# Residue replacements in a nanobody against TusB

The target is sulfurtransferase complex subunit TusB from Alteromonas.

Target sequence: MLINITQAKLDTRQKTLITAALLHNATTSIVFSGDGAYAHVVEQAFLAECVSKSNAESVLHVHVIKEDATARGVTLSQAVNPLDYQGFAALTSTFNQMVTF

Starting nanobody, numbered sequentially rather than by an antibody scheme: EVQLAESGGGLVEPGGSLRLSCAASGRTSGIIKTGWGRQAPGKQRELVATIDSDGSIYYVDSVKGRFTISRDNAKNTVYLQMNSLKPEDTAVYYCNAYYLEKPWTTEISWGQGTQVTVSS

In silico complex, binder last:
């Protein structure tokens, strides 16, 4: 399942949906795009929690759109996989489901 | 990334024993869980046994009491001791590692597989 995060923060409902995706999908990919570039810094504690809920039957990948981070002056964490927009388009073609927050 | 190499498969009579080995190499410090899956012809791959970094162990019911998973951390090697083998244990056995590639990226690697055949 692909989850595109475009908001600078996540609310409890959105965090619950992400946790449910981890429990029910073999691969959960999170992409921080647009204002979501801020969220990958703001939500570090939640991302650590997601890693702890990942397992061999449910792997987690976290990406940030590097153009969006650059445009906002956000330094990319070493913890994420940077993508360009072409890389994002390629990633979306590998998933049957995409959710945008 | 983590690379995995299995060994120890072969042909054995019903009631016999085999010991599988899985040597891990690469960035092994991030390994969270190691285990074994198997795939019989025409069937989906199924989980057989796992061992977590904290030592927690799981077995699928069909192998409980017959198979034992163990780990040698100094050698980055996981073993599957298979006793009281039955024809229904015939499969390709795959080692796997679930590991932290980056702080927010978890991955699973699978080995190439080793054939186990239990036949009269």
């Amino acid at each position: 399942m692909l989850i595109n995060i475009t908001q600078a923060k996540l609310d409890t409902r959105q965090k619950t949906l992400i946790t449910a995706a981890l429990l029910h999908n073999a691969t959960t990919s999170i992409v921080f795009s647009g204002d979501g570039a801020y969220a990958h810094v703001v939500e570090q504690a939640f991302l650590a929690e997601c890693v702890s809920k990942s397992n061999a039957e449910s792997v987690l990948h976290v990406h940030v759109i590097k153009e969006d981070a650059t445009a906002r002056g956000v330094t990319l964490s070493q913890a994420v996989n940077p993508l360009d927009y072409q890389g994002f388009a390629a990633l979306t073609s590998t998933f049957n489901q995409m959710v945008t927050f | 990334e983590v690379q995995l190499a299995e060994s120890g498969g072969g042909l054995v009579e019903p009631g016999g024993s085999l010991r599988l080995s899985c040597a891990a190499s690469g960035r092994t410090s991030g390994i969270i869980k190691t285990g074994w899956g198997r795939q019989a012809p025409g069937k989906q791959r199924e989980l057989v046994a796992t061992i977590d970094s904290d030592g927690s162990i799981y077995y699928v019911d069909s192998v409980k009491g017959r198979f034992t998973i163990s780990r040698d951390n100094a050698k980055n090697t996981v073993y599957l001791q298979m006793n009281s083998l039955k024809p229904e244990d015939t499969a390709v056995y795959y080692c796997n590692a679930y590991y932290l590639e980056k702080p927010w990226t978890t991955e699973i690697s699978w080995g190439q597989g080793t054939q186990v055949t239990v036949s009269s």

All structures and changes in binding described here are computed predictions, and none has been confirmed by measurement.

## W104F

Q: What happens when phenylalanine replaces W104 in the binder's CDR3 loop?

A: Predicted affinity rises, and this variant becomes the running best. The tryptophan lies against target Q44, L47, V51, V62, A79 and V80. Phenylalanine trades V80 for A48 and keeps the backbone hydrogen bond with A79. Nearby, binder K102 now touches target N81, and binder T105 bonds to the backbone of target V62. The smaller ring may fit this mostly nonpolar pocket better.

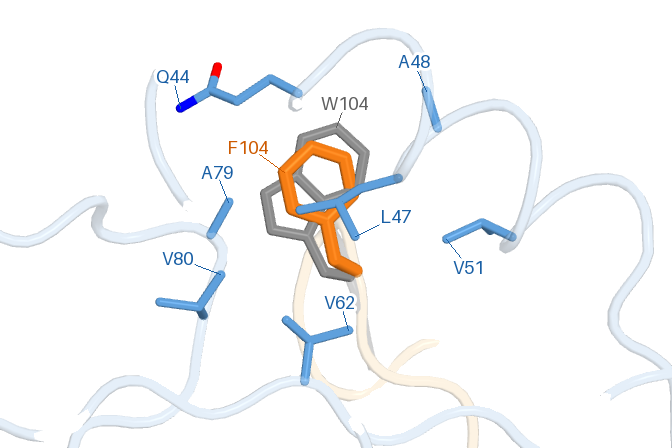
W104F, with the old side chain in gray, the new one in orange and target residues including L47, A48 and V62 in blue. Dashes in these pictures mark polar contacts in a single prediction; some don't hold up in repeat predictions, and the text doesn't count them.

## P103R and F104K

Q: How does the design fare with two positive side chains in CDR3, P103R and F104K?

A: It ranks far worse. In the running best, binder P103 rests against target A79 and F104 fills the pocket. The variant cannot be placed reliably, so its contacts are unknown. Burying a lysine is probably costly, although losing the rigid proline could also matter.

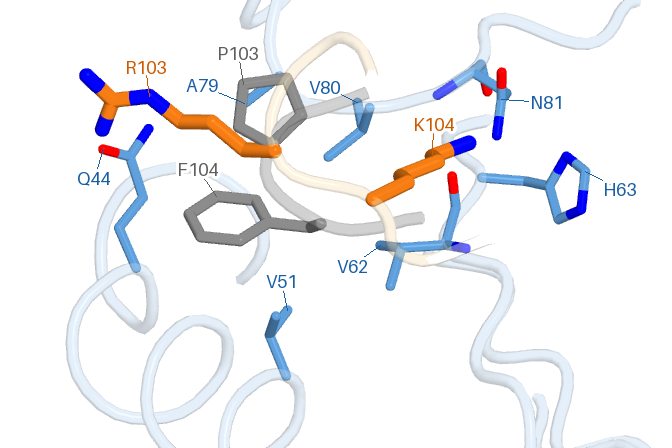
P103R and F104K overlaid on the earlier pose, near target V51, V62 and A79.

## Y98D

Q: What does aspartate do in place of Y98, early in CDR3?

A: Predicted affinity falls sharply. The tyrosine hydrogen-bonds to target S54 and N55 and lies against N55, A56 and V59. No dependable complex emerges with aspartate, whose short, charged side chain may be a poor match for the backbone carbonyls and nonpolar groups there.

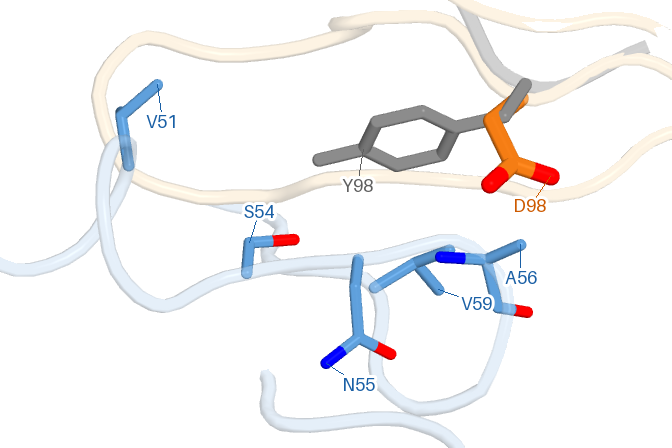
Y98D overlaid on the earlier pose, beside target S54, N55, A56 and V59.

## F104L

Q: How does leucine compare with phenylalanine at binder position 104?

A: F104L is expected to be a far weaker binder. The ring reaches target L47, A48, V51 and V62, among others, whereas the leucine variant has no trustworthy placement. Since this is the only replacement, hydrophobicity alone appears insufficient, and the pocket probably needs the breadth of a flat ring.

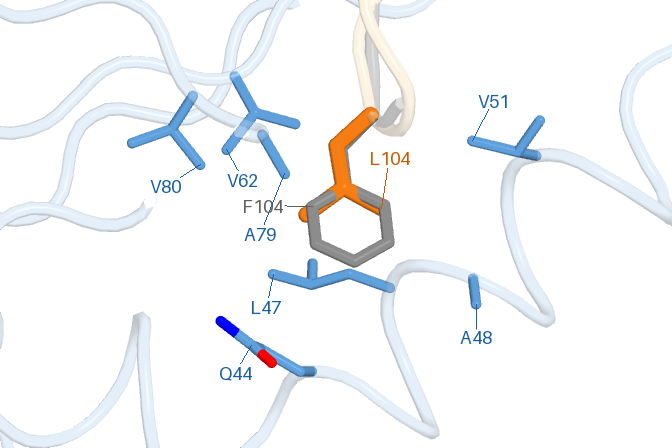
F104L among target L47, A48, V51 and V62.

## F104Y and T106S

Q: What follows from adding a hydroxyl with F104Y and removing a methyl with T106S, both in CDR3?

A: Predicted affinity decreases greatly. Before the change, binder F104 sits in the pocket and T106 hydrogen-bonds to target S54 and the L60 backbone. Afterward, the binding geometry is uncertain. The tyrosine hydroxyl may lack a partner, or serine may hold the loop less firmly, but the two effects cannot be separated.

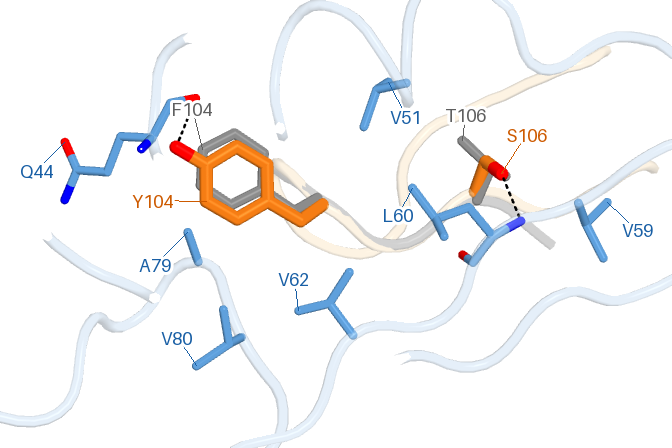
F104Y and T106S with target V51, V59, L60 and V62.

## F104V and T106N

Q: What if the same positions take F104V and T106N?

A: This pair ranks far worse than the running best and yields no reliable complex. Valine is probably too small to span the pocket, and asparagine may disturb the threonine's bonds to target S54 and L60. Either could be responsible.

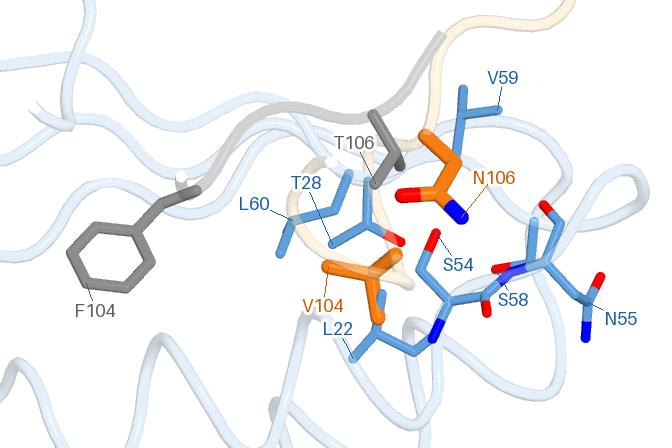
F104V and T106N overlaid on the earlier pose, with target S54, N55, V59 and L60.

## T105K

Q: What is the effect of lysine in place of T105 in CDR3?

A: It is expected to reduce affinity greatly. The threonine touches target H61 and hydrogen-bonds to N81 and the V62 backbone. The new contacts cannot be established, but a long, flexible, charged side chain plausibly serves these close partners poorly.

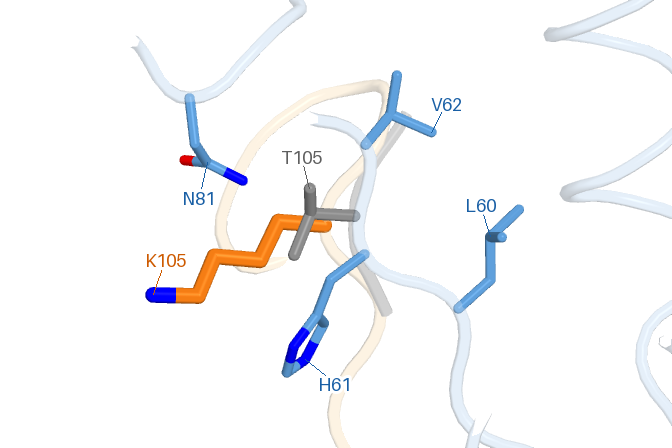
T105K beside target H61, V62 and N81.

## T105H and I108L

Q: How does the design respond to T105H together with I108L, farther along CDR3?

A: Predicted affinity increases, and both replacements join W104F in the running best. Binder H105 lies against target H61 and N81 and keeps a hydrogen bond to N81. The threonine's bond to target V62 is gone, but binder F104 now pairs with the V62 backbone and touches V80, while the backbone of binder T106 bonds to target H61.

Binder L108 keeps target A56 but loses V59, and binder E107 loses its packing against H61. Closer backbone pairing may explain the gain, though neither replacement can be credited alone.

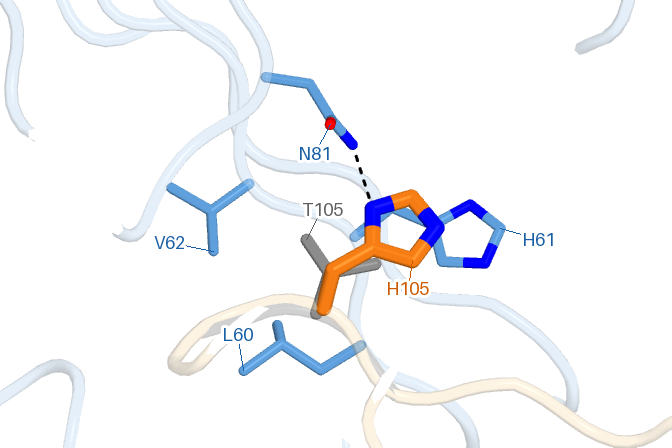
T105H with target L60, H61, V62 and N81.

## P103V and F104I

Q: What comes of placing two branched aliphatic residues in CDR3, P103V and F104I?

A: The variant is expected to be a much weaker binder. Whether it keeps the proline's contact with target A79 or the ring's pocket contacts is unclear, because its position is unresolved. Losing the ring is a likely cause, given F104L, but valine may contribute.

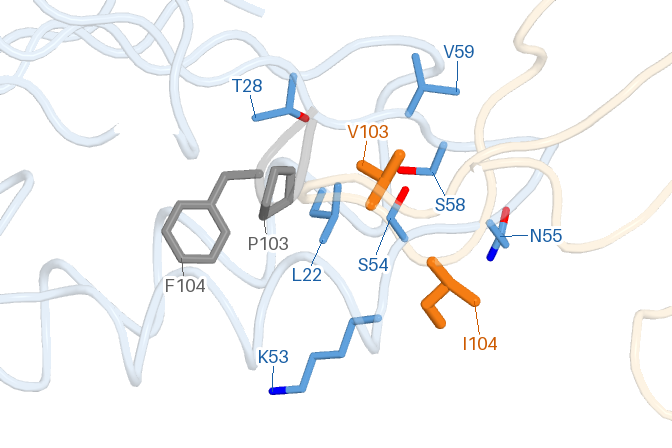
P103V and F104I overlaid on the earlier pose, with target K53, S54, N55 and V59.

## F104I and L108E

Q: And if F104I is paired with L108E?

A: Predicted affinity falls steeply, with no credible complex to inspect. The pair removes the ring from the pocket and puts a charge where leucine meets target A56. Both changes could spoil nonpolar packing.

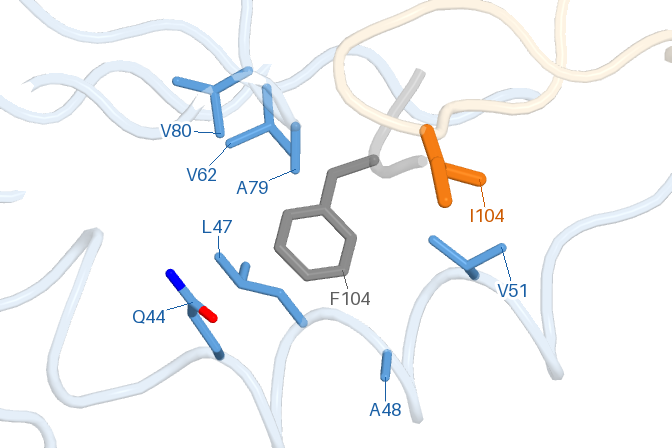
F104I overlaid on the earlier pose, among target L47, A48, V51 and V62.

## T106Q

Q: How does a longer polar side chain, T106Q, perform in CDR3?

A: It ranks far worse. Glutamine keeps the threonine's hydrogen bonds to target S54, L60 and H61, adds one to the V51 backbone and touches V59. Its neighbors lose out, however: binder Y98 loses its bond to the target S54 backbone, F104 loses target V51, and L108 loses target A56. The extra bulk may displace the loop, so local gains need not improve the whole interface.

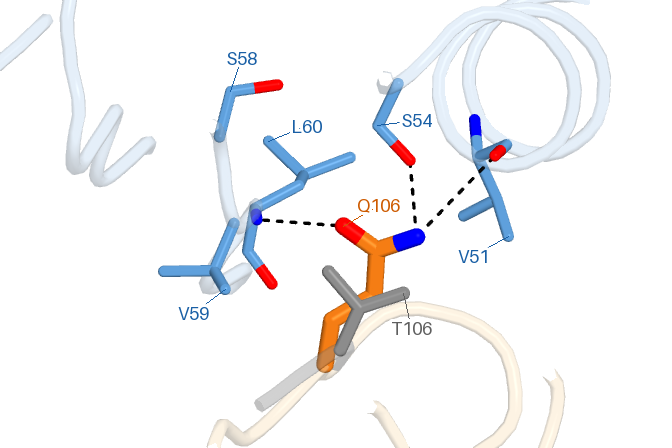
T106Q beside target V51, S54, V59 and L60.

## P103G and H105L

Q: Where do the CDR3 replacements P103G and H105L leave the design?

A: They are expected to reduce affinity substantially. The original residues meet target A79, H61 and N81, while the variant's contacts remain undetermined. Glycine may loosen the loop, and leucine's side chain cannot hydrogen-bond to N81. The share of each is unknown.

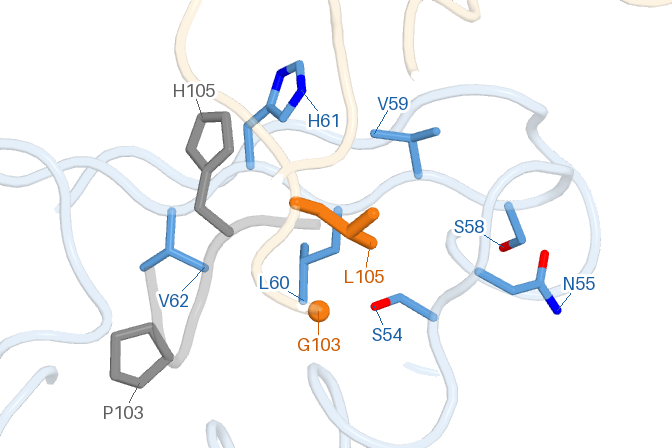
P103G and H105L with target V59, L60, H61 and V62.

## K102W

Q: What happens when tryptophan replaces K102 in CDR3?

A: A large decrease in predicted affinity follows. The lysine touches target A79 and hydrogen-bonds to N81 and the V80 backbone. The variant has no convincing placement, perhaps because a bulky, rigid ring cannot reproduce lysine's flexible reach.

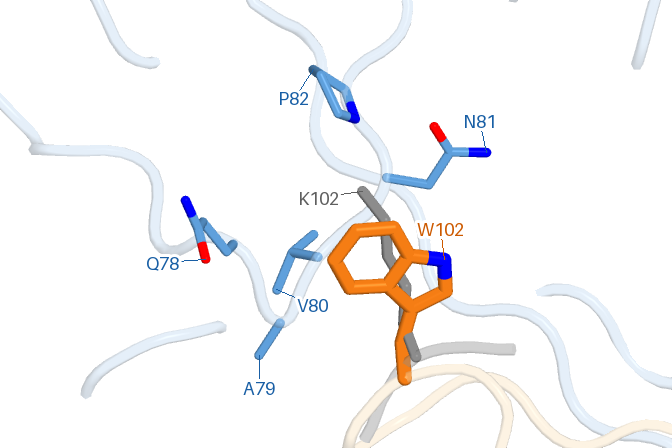
K102W near target A79, V80 and N81.

## Y98L and L108A

Q: What results from smaller side chains on both flanks of CDR3, Y98L and L108A?

A: Predicted affinity rises greatly, and both replacements enter the running best. Binder L98 rests against target S54 and N55, giving up the tyrosine's hydrogen bonds and its contacts with A56 and V59. Binder A108 still touches target A56.

New contacts appear elsewhere. Binder K33 in CDR1 bonds to the backbone of target S52 and S54, and binder R45 in the framework forms a salt bridge with target E57. Together, the smaller residues may let the body of the nanobody settle closer.

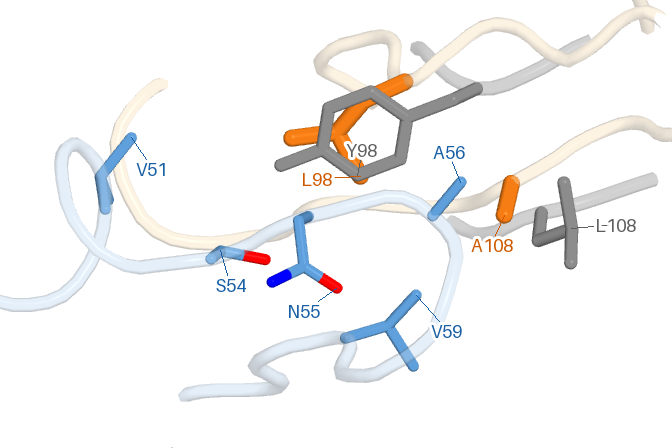
Y98L and L108A with target S54, N55, A56 and V59.

## E107I

Q: How does exchanging a CDR3 charge for a nonpolar group, E107I, affect the design?

A: Predicted affinity stays about the same, and the running best keeps E107. Glutamate touches and hydrogen-bonds to target H61, whereas isoleucine only grazes V59 and H61. That bond apparently contributes little on balance.

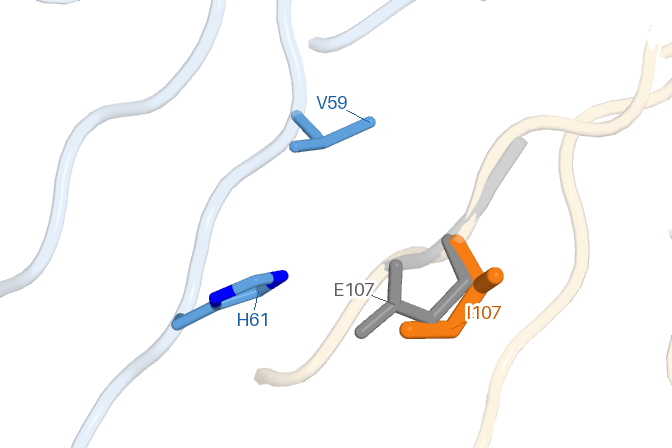
E107I beside target V59 and H61.

## K33T and A108W

Q: What is the outcome of K33T in CDR1 combined with A108W in CDR3?

A: The variant ranks far worse, and its arrangement on the target is uncertain. Threonine is probably too short for the lysine's bonds to target S52 and S54, and tryptophan may crowd target A56. Neither replacement is tested alone.

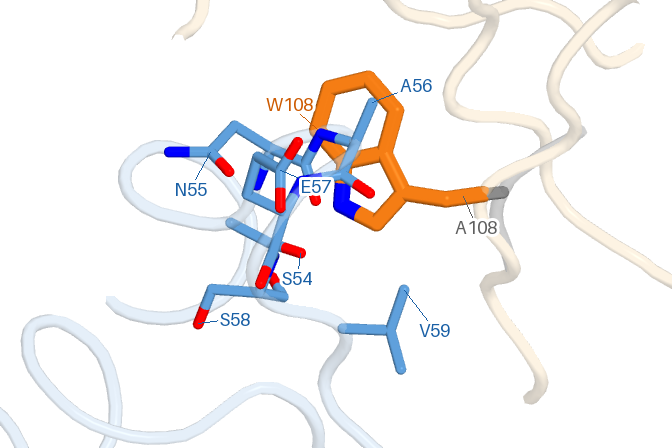
A108W overlaid on the earlier pose, near target N55, A56, E57 and V59.

## The design with Y98L, W104F, T105H and I108A

The overall best design ranks far better than the start, and its interface is predicted with confidence.

Final sequence: EVQLAESGGGLVEPGGSLRLSCAASGRTSGIIKTGWGRQAPGKQRELVATIDSDGSIYYVDSVKGRFTISRDNAKNTVYLQMNSLKPEDTAVYYCNALYLEKPFHTEASWGQGTQVTVSS

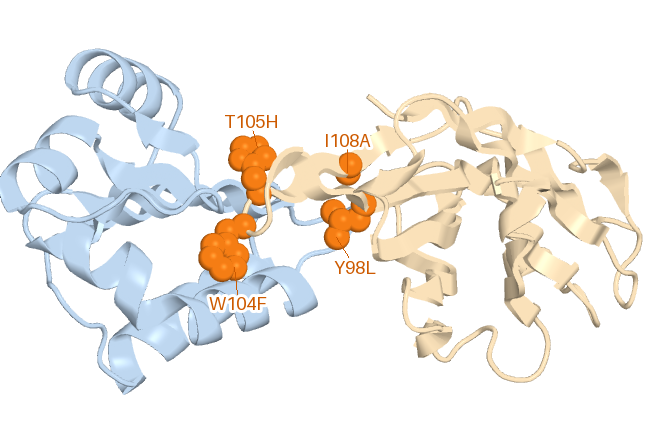
The final complex, with the target in pale blue, the binder in pale orange and the side chains that differ from the start as orange spheres.

## What TusB wants from a binder

The predictions favor a CDR3 that pairs its backbone with target L60, V62 and A79 and sets phenylalanine at 104 into the pocket around target L47, A48 and V62. Around this anchor, they favor lysine at 102 to reach the target V80 backbone, histidine at 105 against target H61 and N81, and a compact threonine at 106 bonded to target S54. Proline remains at 103, although it is never varied alone, and position 107 accepts glutamate or isoleucine.

On the flanks, the predictions favor leucine at 98 together with alanine at 108. In that design, the target segment from S52 to E57 also meets binder K33 and N96 and the binder's framework residues R45, L47 and W110.

The single replacements to avoid are aspartate at 98, tryptophan at 102, leucine at 104, lysine at 105 and glutamine at 106. The predictions also disfavor lysine, tyrosine, valine or isoleucine at 104 and glutamate or tryptophan at 108, though that evidence comes only from paired replacements.